Editing a nanobody against a universal stress protein

The starting design was a 113-residue nanobody modelled against a universal stress protein from a candidate division WOR-3 bacterium, with its loops lying across a helix and the neighbouring strands. Structures and outcomes here were all computed, and none has experimental support.

Target sequence: MIQRILLAINDPTRFRTIARWTIELAASCSAHLLVVYFLPDGNLMANISQTELKNKKIRKNSSQEEIAWQVLYHIEDEAFEQNVRISLIIETGEQFERLKELCNSYQIDLLVVSAESSQNVEKLIQYSPKPVIFFKSDKEV

Starting nanobody: DVQLQASGGGSVQAGGSLRLSCVASQNIYNFPQMGWYRQVPGSQRERVALILRWMPGYAGSVEGRFTISRDNAKNSIYLQMNNLKPEDSAVYYCRADSYRSYWGQGTQVTVSS

Predicted structure:
């Protein structure tokens, strides 16, 4: 049975569609949702002007951590509205290795990642320690 | 602002035990995650144990030997370290995360063979 689902997020401009879909999946399975946001290396967030235009709440000088938590709390609010139990995680480092560690540390049954924005998609296809869904939609927001 | 006060380090022979404490200056229910990290000179800090609102998780190298716990009434988390090994020697830091990361002062753990 699927009791624990791990959703991986690393793009503050492309998280809403995959998060909503995953929350609905968790609700259908009566599963606990864990969401991990992977912080980028030190220069990625400096170039996200589209985030300011698309999300009018993100301040021009917001730190990468502040943006990550804004995303995570947004997802938490949606999970609460659907009565899905959720846990929030911030991570750094190499995504594939950290996902392996999280899957073991929290006995994850199913991993959900974005087909378009996840790093190391080929490694996950070949070596994921758990069943994995690569999420893709026509327009991911 | 958030202040974290770590304590409980010391010297112990291999096979011994220590208990680390970390007291937060505010209600620890406010932190989606809190945990313990350790660092030896010349290396990056590594995660040892992380407690989420609902469950703990551990690095593989300490699983079965270390236990993280929380006491909400005392705004504290703890790390019970059993069967200590020389490779566990490090400075241990507590961390709490909400809108940013907050770090405590380090506490030294030294394990002699």
């Amino acid at each position: 049975m699927i009791q624990r689902i791990l959703l991986a997020i690393n793009d503050p401009t492309r998280f809403r569609t995959i998060a909503r879909w995953t929350i609905e999946l968790a609700a259908s399975c009566s599963a606990h949702l864990l969401v991990v946001y992977f912080l980028p290396d030190g220069n990625l967030m400096a170039n996200i002007s589209q985030t300011e235009l698309k999300n009018k709440k993100i301040r021009k000088n917001s730190s990468q951590e502040e943006i990550a938590w804004q995303v995570l709390y947004h997802i938490e609010d949606e999970a609460f509205e659907q009565n899905v139990r959720i846990s929030l995680i911030i991570e750094t480092g190499e995504q594939f290795e950290r996902l392996k560690e999280l899957c073991n540390s929290y006995q994850i049954d199913l991993l959900v990642v974005s087909a378009e924005s996840s790093q190391n998609v080929e490694k996950l296809i070949q070596y994921s320690p758990k069943p994995v869904i690569f999420f893709k939609s026509d327009k991911e927001v | 602002d958030v202040q974290l006060q770590a304590s409980g380090g010391g010297s112990v022979q291999a096979g011994g035990s220590l208990r680390l404490s970390c007291v937060a200056s505010q209600n620890i229910y406010n932190f989606p995650q809190m945990g313990w990290y350790r660092q030896v000179p010349g290396s990056q800090r590594e995660r040892v144990a992380l407690i989420l609102r609902w469950m703990p998780g551990y690095a593989g190298s300490v699983e079965g030997r270390f236990t993280i716990s929380r006491d909400n009434a005392k705004n504290s988390i703890y790390l019970q370290m059993n069967n200590l090994k020389p490779e566990d020697s490090a400075v241990y830091y507590c961390r709490a995360d909400s809108y940013r990361s907050y770090w405590g002062q380090g506490t030294q753990v030294t394990v002699s063979s």

Numbering runs sequentially along each chain, without an antibody scheme. The binder's CDR1 and CDR3 met the target's helical Trp69 and Tyr73, while CDR2 covered the strands around Leu34 and Ser87 and reached Tyr106. The binder's framework Arg47 formed salt bridges with target Glu91 and Glu101. Each step was made on the best design so far, called the template.

The first step put leucine in place of Gln33 and tyrosine in place of Leu50. Gln33 had rested on target Ile89 and hydrogen-bonded to the Ile90 backbone, while Leu50's backbone bonded to target Tyr106. The result was a large loss of predicted affinity, with no reliable pose. Leucine cannot supply glutamine's side-chain hydrogen bond, though the bulky tyrosine could also have been responsible.

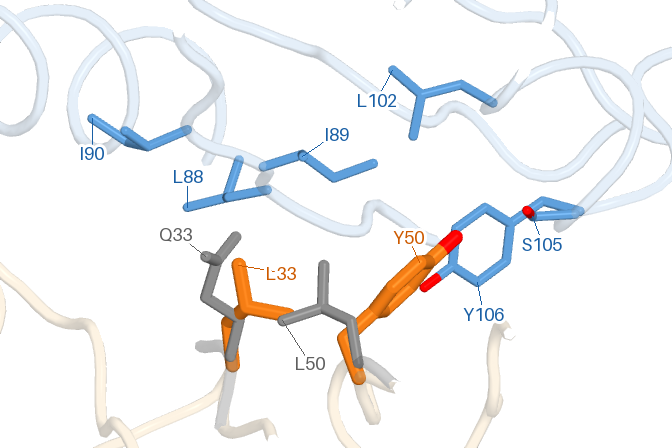
Leucine at 33 and tyrosine at 50, overlaid on the template's pose near target Ile89, Ile90 and Tyr106, with old side chains gray, new ones orange and target residues blue. These views use one predicted model apiece and draw its polar contacts as dashes; a bond that most other predictions lack is treated as absent in the text.

Next came serine in place of Gly57, a CDR2 residue that grazed target Ser105 and Tyr106. The outcome for modelled binding was a steep decline, and the nanobody could not be placed with confidence. Such a small addition may matter because glycine allows backbone angles that other residues resist.

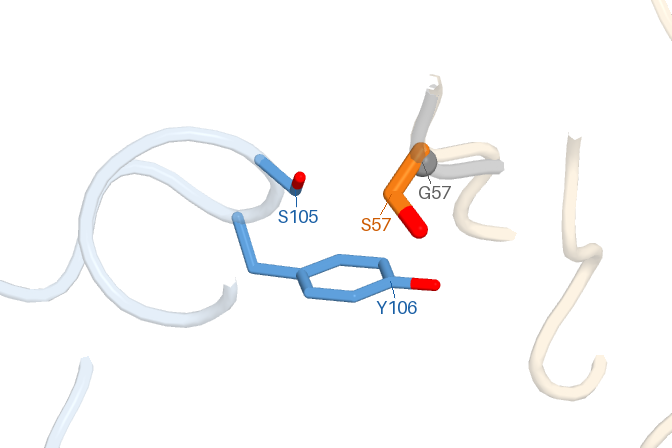
Serine at 57, overlaid on the template's pose beside target Ser105 and Tyr106.

Step three tried isoleucine in place of Asp97, which lay against target Trp69. After this edit, predicted affinity was lower and the pose uncertain. A greasy residue might seem a natural partner for tryptophan, but isoleucine branches close to the backbone and perhaps suited CDR3 poorly.

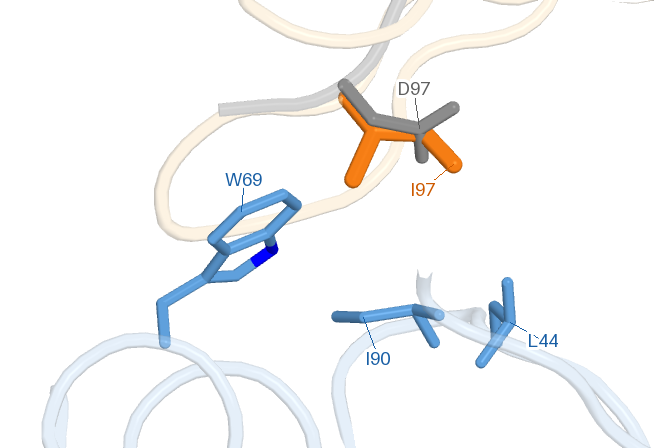
Isoleucine at 97 with target Leu44, Trp69 and Ile90.

Glutamine in place of Leu52 was then paired with asparagine in place of Trp54. Leu52 had nestled among target Ser87, Ile89 and Tyr106, while Trp54 leaned on target His32 and Arg85 and bonded to the Ile86 backbone. The pair weakened computed binding and left no dependable pose. Both edits traded nonpolar surface for an amide, plausibly leaving the strands poorly covered.

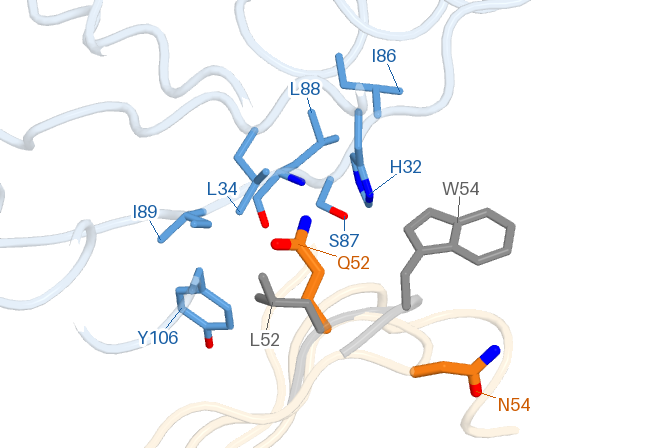
Glutamine at 52 and asparagine at 54, overlaid on the template's pose near target His32, Ile86, Ser87, Ile89 and Tyr106.

Step five used valine in place of Leu50, whose backbone bonded to target Tyr106, and phenylalanine in place of Tyr99, which sat against target Trp69 and Tyr73. This variant's predicted grip was far looser than before, with no settled placement. Both edits were chemically mild, and the contacts did not reveal which one mattered.

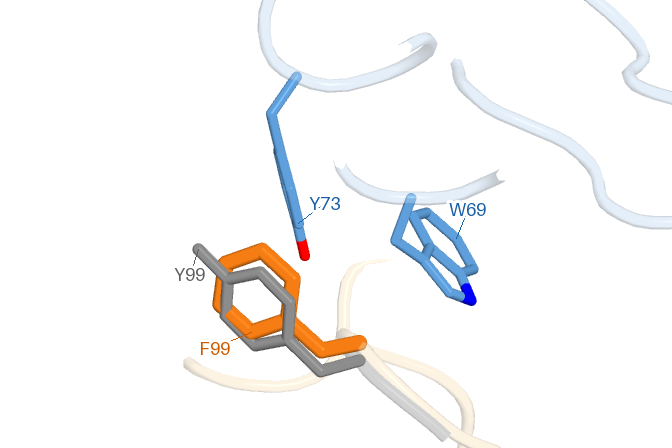
Phenylalanine at 99, overlaid on the template's pose with target Trp69 and Tyr73.

Step six placed proline at Leu50 and leucine at Gly57, both of which had touched target Tyr106. The variant showed a large drop in predicted affinity and gave no trustworthy pose. Proline lacks a backbone NH and restricts the chain, while leucine removes glycine's freedom, so either could have distorted CDR2.

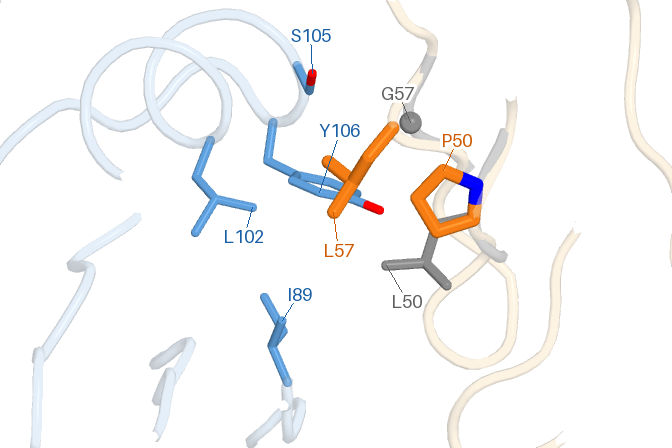
Proline at 50 and leucine at 57, overlaid on the template's pose near target Ile89, Ser105 and Tyr106.

The seventh edit was phenylalanine in place of Arg53, which only brushed target Glu76. The outcome for computed binding was a decline, and the pose became doubtful. Even with little direct contact, a positive charge probably suited that acidic neighbour better than an aromatic ring did.

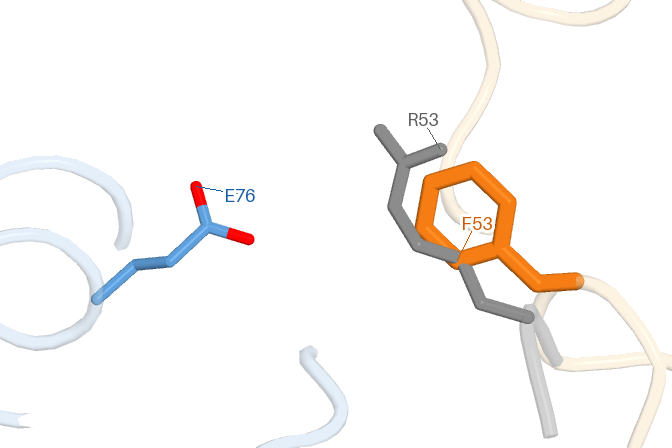
Phenylalanine at 53 with target Glu76.

Step eight combined phenylalanine in place of Gly57, beside target Ser105 and Tyr106, with aspartate in place of Ser101, which skimmed target Glu65. Afterwards, predicted affinity was much lower, and no convincing pose emerged. Losing the glycine might have been enough, although aspartate could also have been repelled by Glu65.

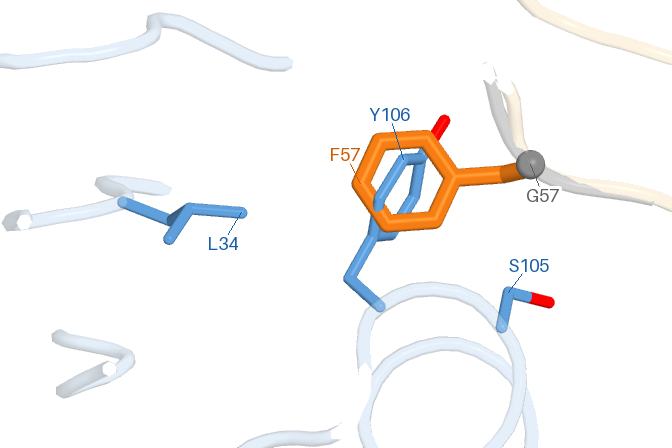
Phenylalanine at 57, overlaid on the template's pose near target Leu34, Ser105 and Tyr106.

Step nine tested phenylalanine in place of Leu52, the residue among target Ser87, Ile89 and Tyr106. This greatly weakened modelled binding and left the placement unresolved. Since the side chain stayed hydrophobic, size and shape were the likely problem: a rigid ring may not fit where leucine did.

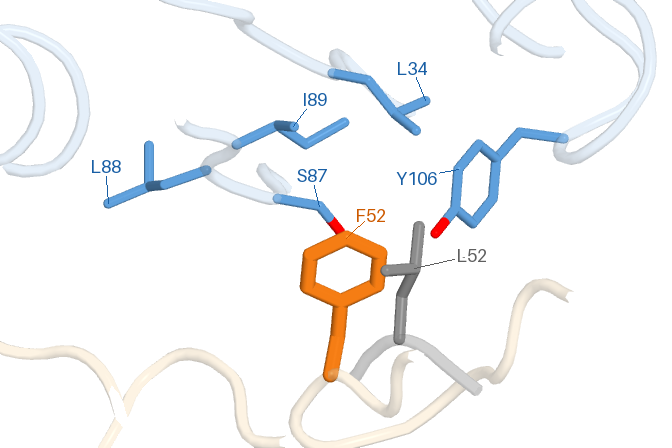
Phenylalanine at 52 with target Leu34, Ser87, Ile89 and Tyr106.

In step ten, tyrosine in place of Gly57, near target Ser105 and Tyr106, accompanied leucine in place of Ser98. Ser98 had hydrogen-bonded to target Tyr73 and, through its backbone, to Trp69. The variant's predicted hold was far looser, with no credible pose. Another replacement of Gly57 made the leucine's own effect impossible to judge.

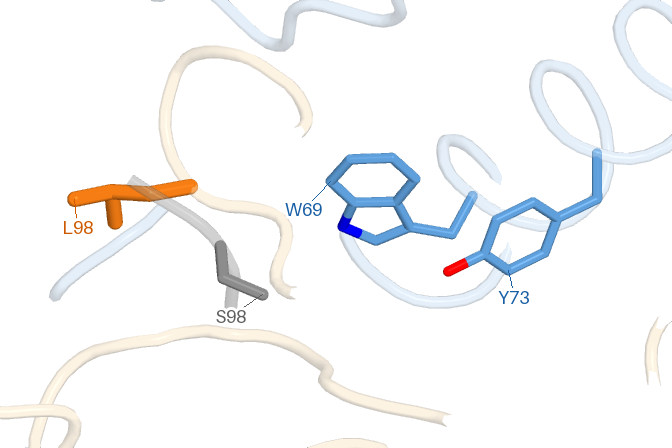
Leucine at 98 with target Trp69 and Tyr73.

Step eleven put tyrosine in place of Trp54 and glycine in place of Ser98. The tryptophan had contacted target His32, Arg85 and Ile86, and the serine target Trp69 and Tyr73. This brought a gain in predicted affinity, and the variant became the template. Tyr54 only lightly touched target His32, Ile86 and Ser87, while Gly98 kept the backbone bond to Trp69.

The pose also shifted. Binder Tyr37 met target Met45, and binder Arg95 gained contact with target Leu44 and a salt bridge to Glu65, while binder Tyr58 lost its bond to target Ser105. The smaller side chains may have let the nanobody reseat itself, but neither edit could be credited alone.

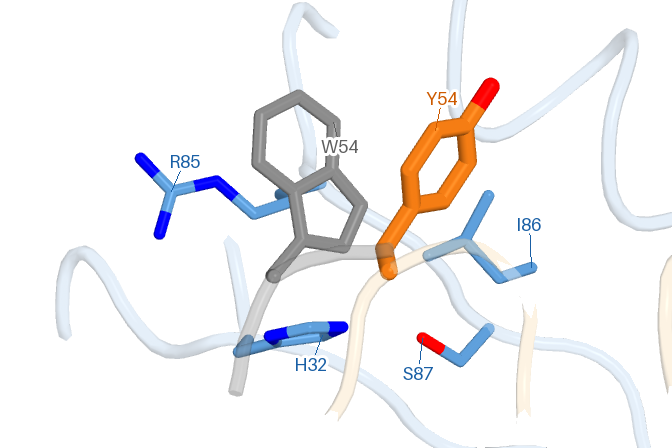
Tyrosine at 54 with target His32, Arg85, Ile86 and Ser87.

Serine in place of Gly57 was tried again on the new template, where the glycine had no persistent target contact. The outcome for predicted binding was a severe decline, again without a reliable pose. Sensitivity at a residue making no steady contact pointed toward a role in shaping the loop.

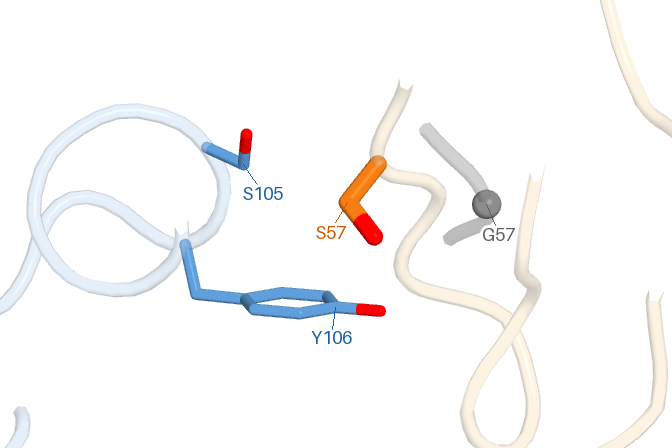
Serine at 57, overlaid on the newer template's pose near target Ser105 and Tyr106.

Step thirteen introduced phenylalanine in place of Arg95, which lay on target Leu44 and paired with Glu65. After the edit, computed affinity was lower. Phe95 found no lasting partner, and binder Gln33 and Tyr99 lost their hydrogen bonds to target Ile90 and Tyr73. Binder Tyr54 engaged target Arg85, Ile86 and Ser87 more closely, but the lost polar contacts apparently outweighed that.

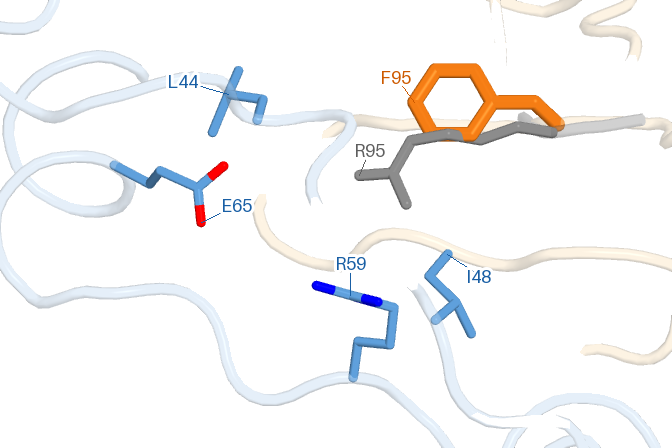
Phenylalanine at 95 with target Leu44, Ile48, Arg59 and Glu65.

Then came threonine in place of Pro56, which just reached target Tyr106. It improved predicted binding and was carried forward. Thr56 itself merely grazed target Ser105 and Tyr106, but binder Leu50 now rested on target Ile89, and binder Tyr54 on target Arg85 and Ile86. Releasing proline's constraint may have helped CDR2 settle onto the strands. Binder Arg95 lost its contacts with target Leu44 and Glu65, so that salt bridge was evidently dispensable here.

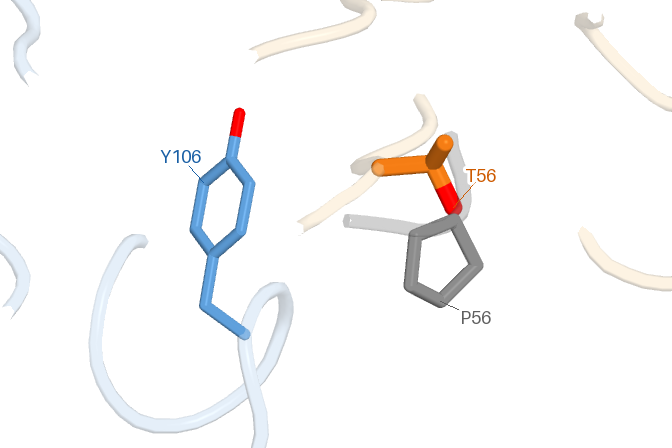
Threonine at 56 with target Tyr106.

Step fifteen paired glutamate in place of Pro32 with arginine in place of Tyr99. Pro32 had fitted against target Trp69, Tyr73 and Leu88, and Tyr99's backbone now bonded to target Asn61 and Tyr73. The variant's modelled grip was much looser, and its pose could not be pinned down. Putting charges beside this largely aromatic patch was probably costly, though their effects were not separated.

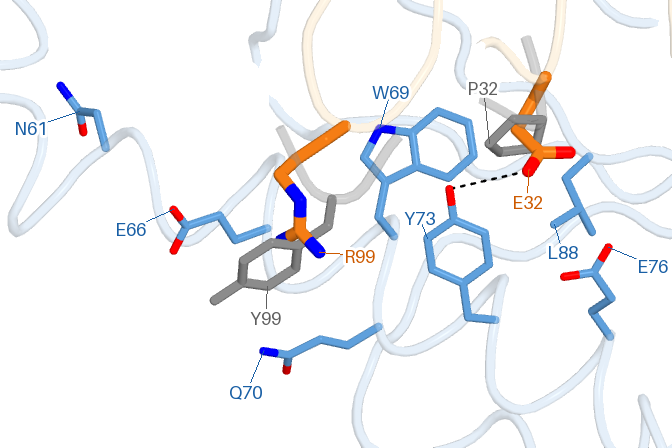
Glutamate at 32 and arginine at 99 with target Asn61, Trp69, Tyr73 and Leu88.

Step sixteen used glutamate in place of Asp97, by then only skimming target Trp69, and phenylalanine in place of Tyr99, with its backbone bonds to target Asn61 and Tyr73. The pair gave a gain in predicted affinity and became the template. The longer Glu97 lay against Trp69, despite approaching the like-charged target Glu65. Phe99 rested on target Glu66 and Gln70 and kept the Tyr73 bond.

Elsewhere, binder Asp1 and Tyr102 left target Ile58, and binder Arg95 no longer sat near the like-charged target Arg59. Closer packing along the helix plausibly helped. Phe99 had also appeared in step five, which cast suspicion on the valine there, although the templates differed.

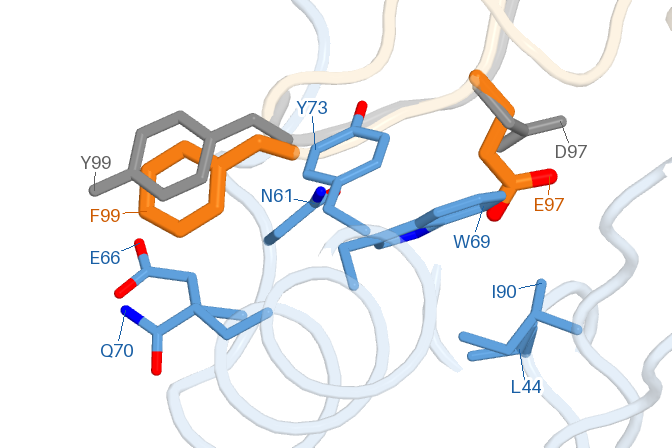
Glutamate at 97 and phenylalanine at 99 with target Glu66, Trp69, Gln70 and Tyr73.

Step seventeen put valine in place of Glu97, which lay on target Trp69 near Glu65, and methionine in place of Gly98, whose backbone bonded to Trp69. The outcome for computed binding was a sharp decline. Both Trp69 contacts survived and the charge repulsion disappeared, but binder Phe99 left target Glu66 and traded its Tyr73 hydrogen bond for side-chain contact. Branching at 97 or bulk at 98 may have displaced the loop.

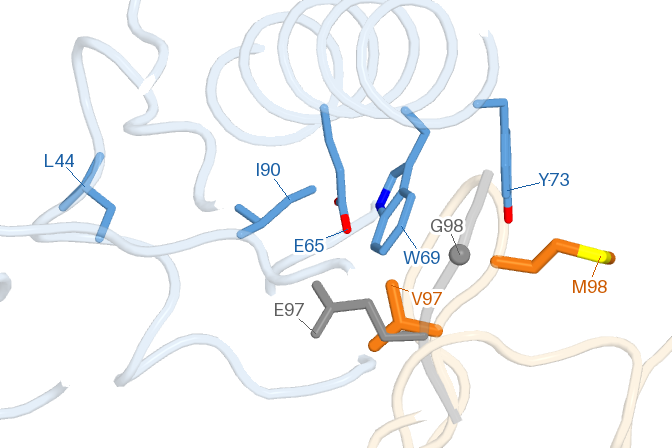
Valine at 97 and methionine at 98 with target Glu65, Trp69 and Tyr73.

The best design was therefore the one from step sixteen, carrying Tyr54, Thr56, Glu97, Gly98 and Phe99. Its predicted binding was far better than the start's, and its interface was modelled with confidence.

Final nanobody: DVQLQASGGGSVQAGGSLRLSCVASQNIYNFPQMGWYRQVPGSQRERVALILRYMTGYAGSVEGRFTISRDNAKNSIYLQMNNLKPEDSAVYYCRAEGFRSYWGQGTQVTVSS

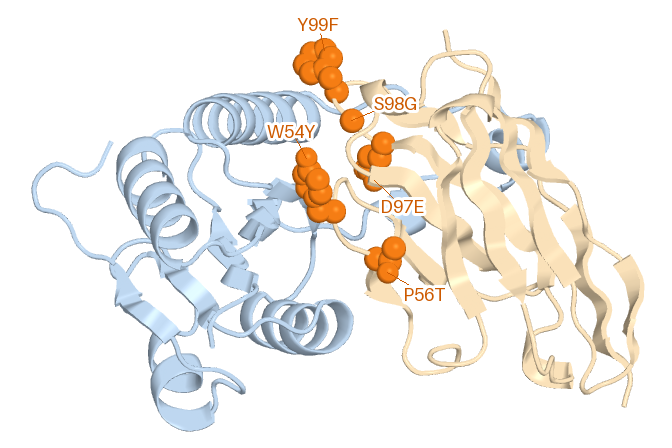
The whole final complex, with the target pale blue, the binder pale orange and side chains that differ from the start as orange spheres.

On the target's helix, the predictions favored a compact, nonpolar Pro32 against Trp69, Tyr73 and nearby Leu88. They also favored a CDR3 with an unbranched Glu97 on Trp69, a tiny Gly98 and an aromatic Phe99 over Glu66 and Gln70, leaving the loop's backbone able to bond to Trp69 and Tyr73.

Across the strands, they favored binder Leu50 on target Ile89, Leu52 against Ser87 and Tyr106, an aromatic Tyr54 on Arg85 and Ile86, and a flexible Met55 among Arg4, His32, Leu34, Ser87 and Tyr106. Threonine was preferred to proline at binder position 56. The polar anchors were binder Gln33 to the target's Ile90 backbone, and binder Arg47 and Arg53 to target Glu91 and Glu76.

The clearest things to avoid in the binder were replacing Gly57, putting phenylalanine at 52, 53 or 95, and putting isoleucine at 97. Changes at 32, 33 and 50, bulk at 98, and amides at 52 and 54 also fared badly in the predictions, but were only tried in pairs, so those warnings are less certain.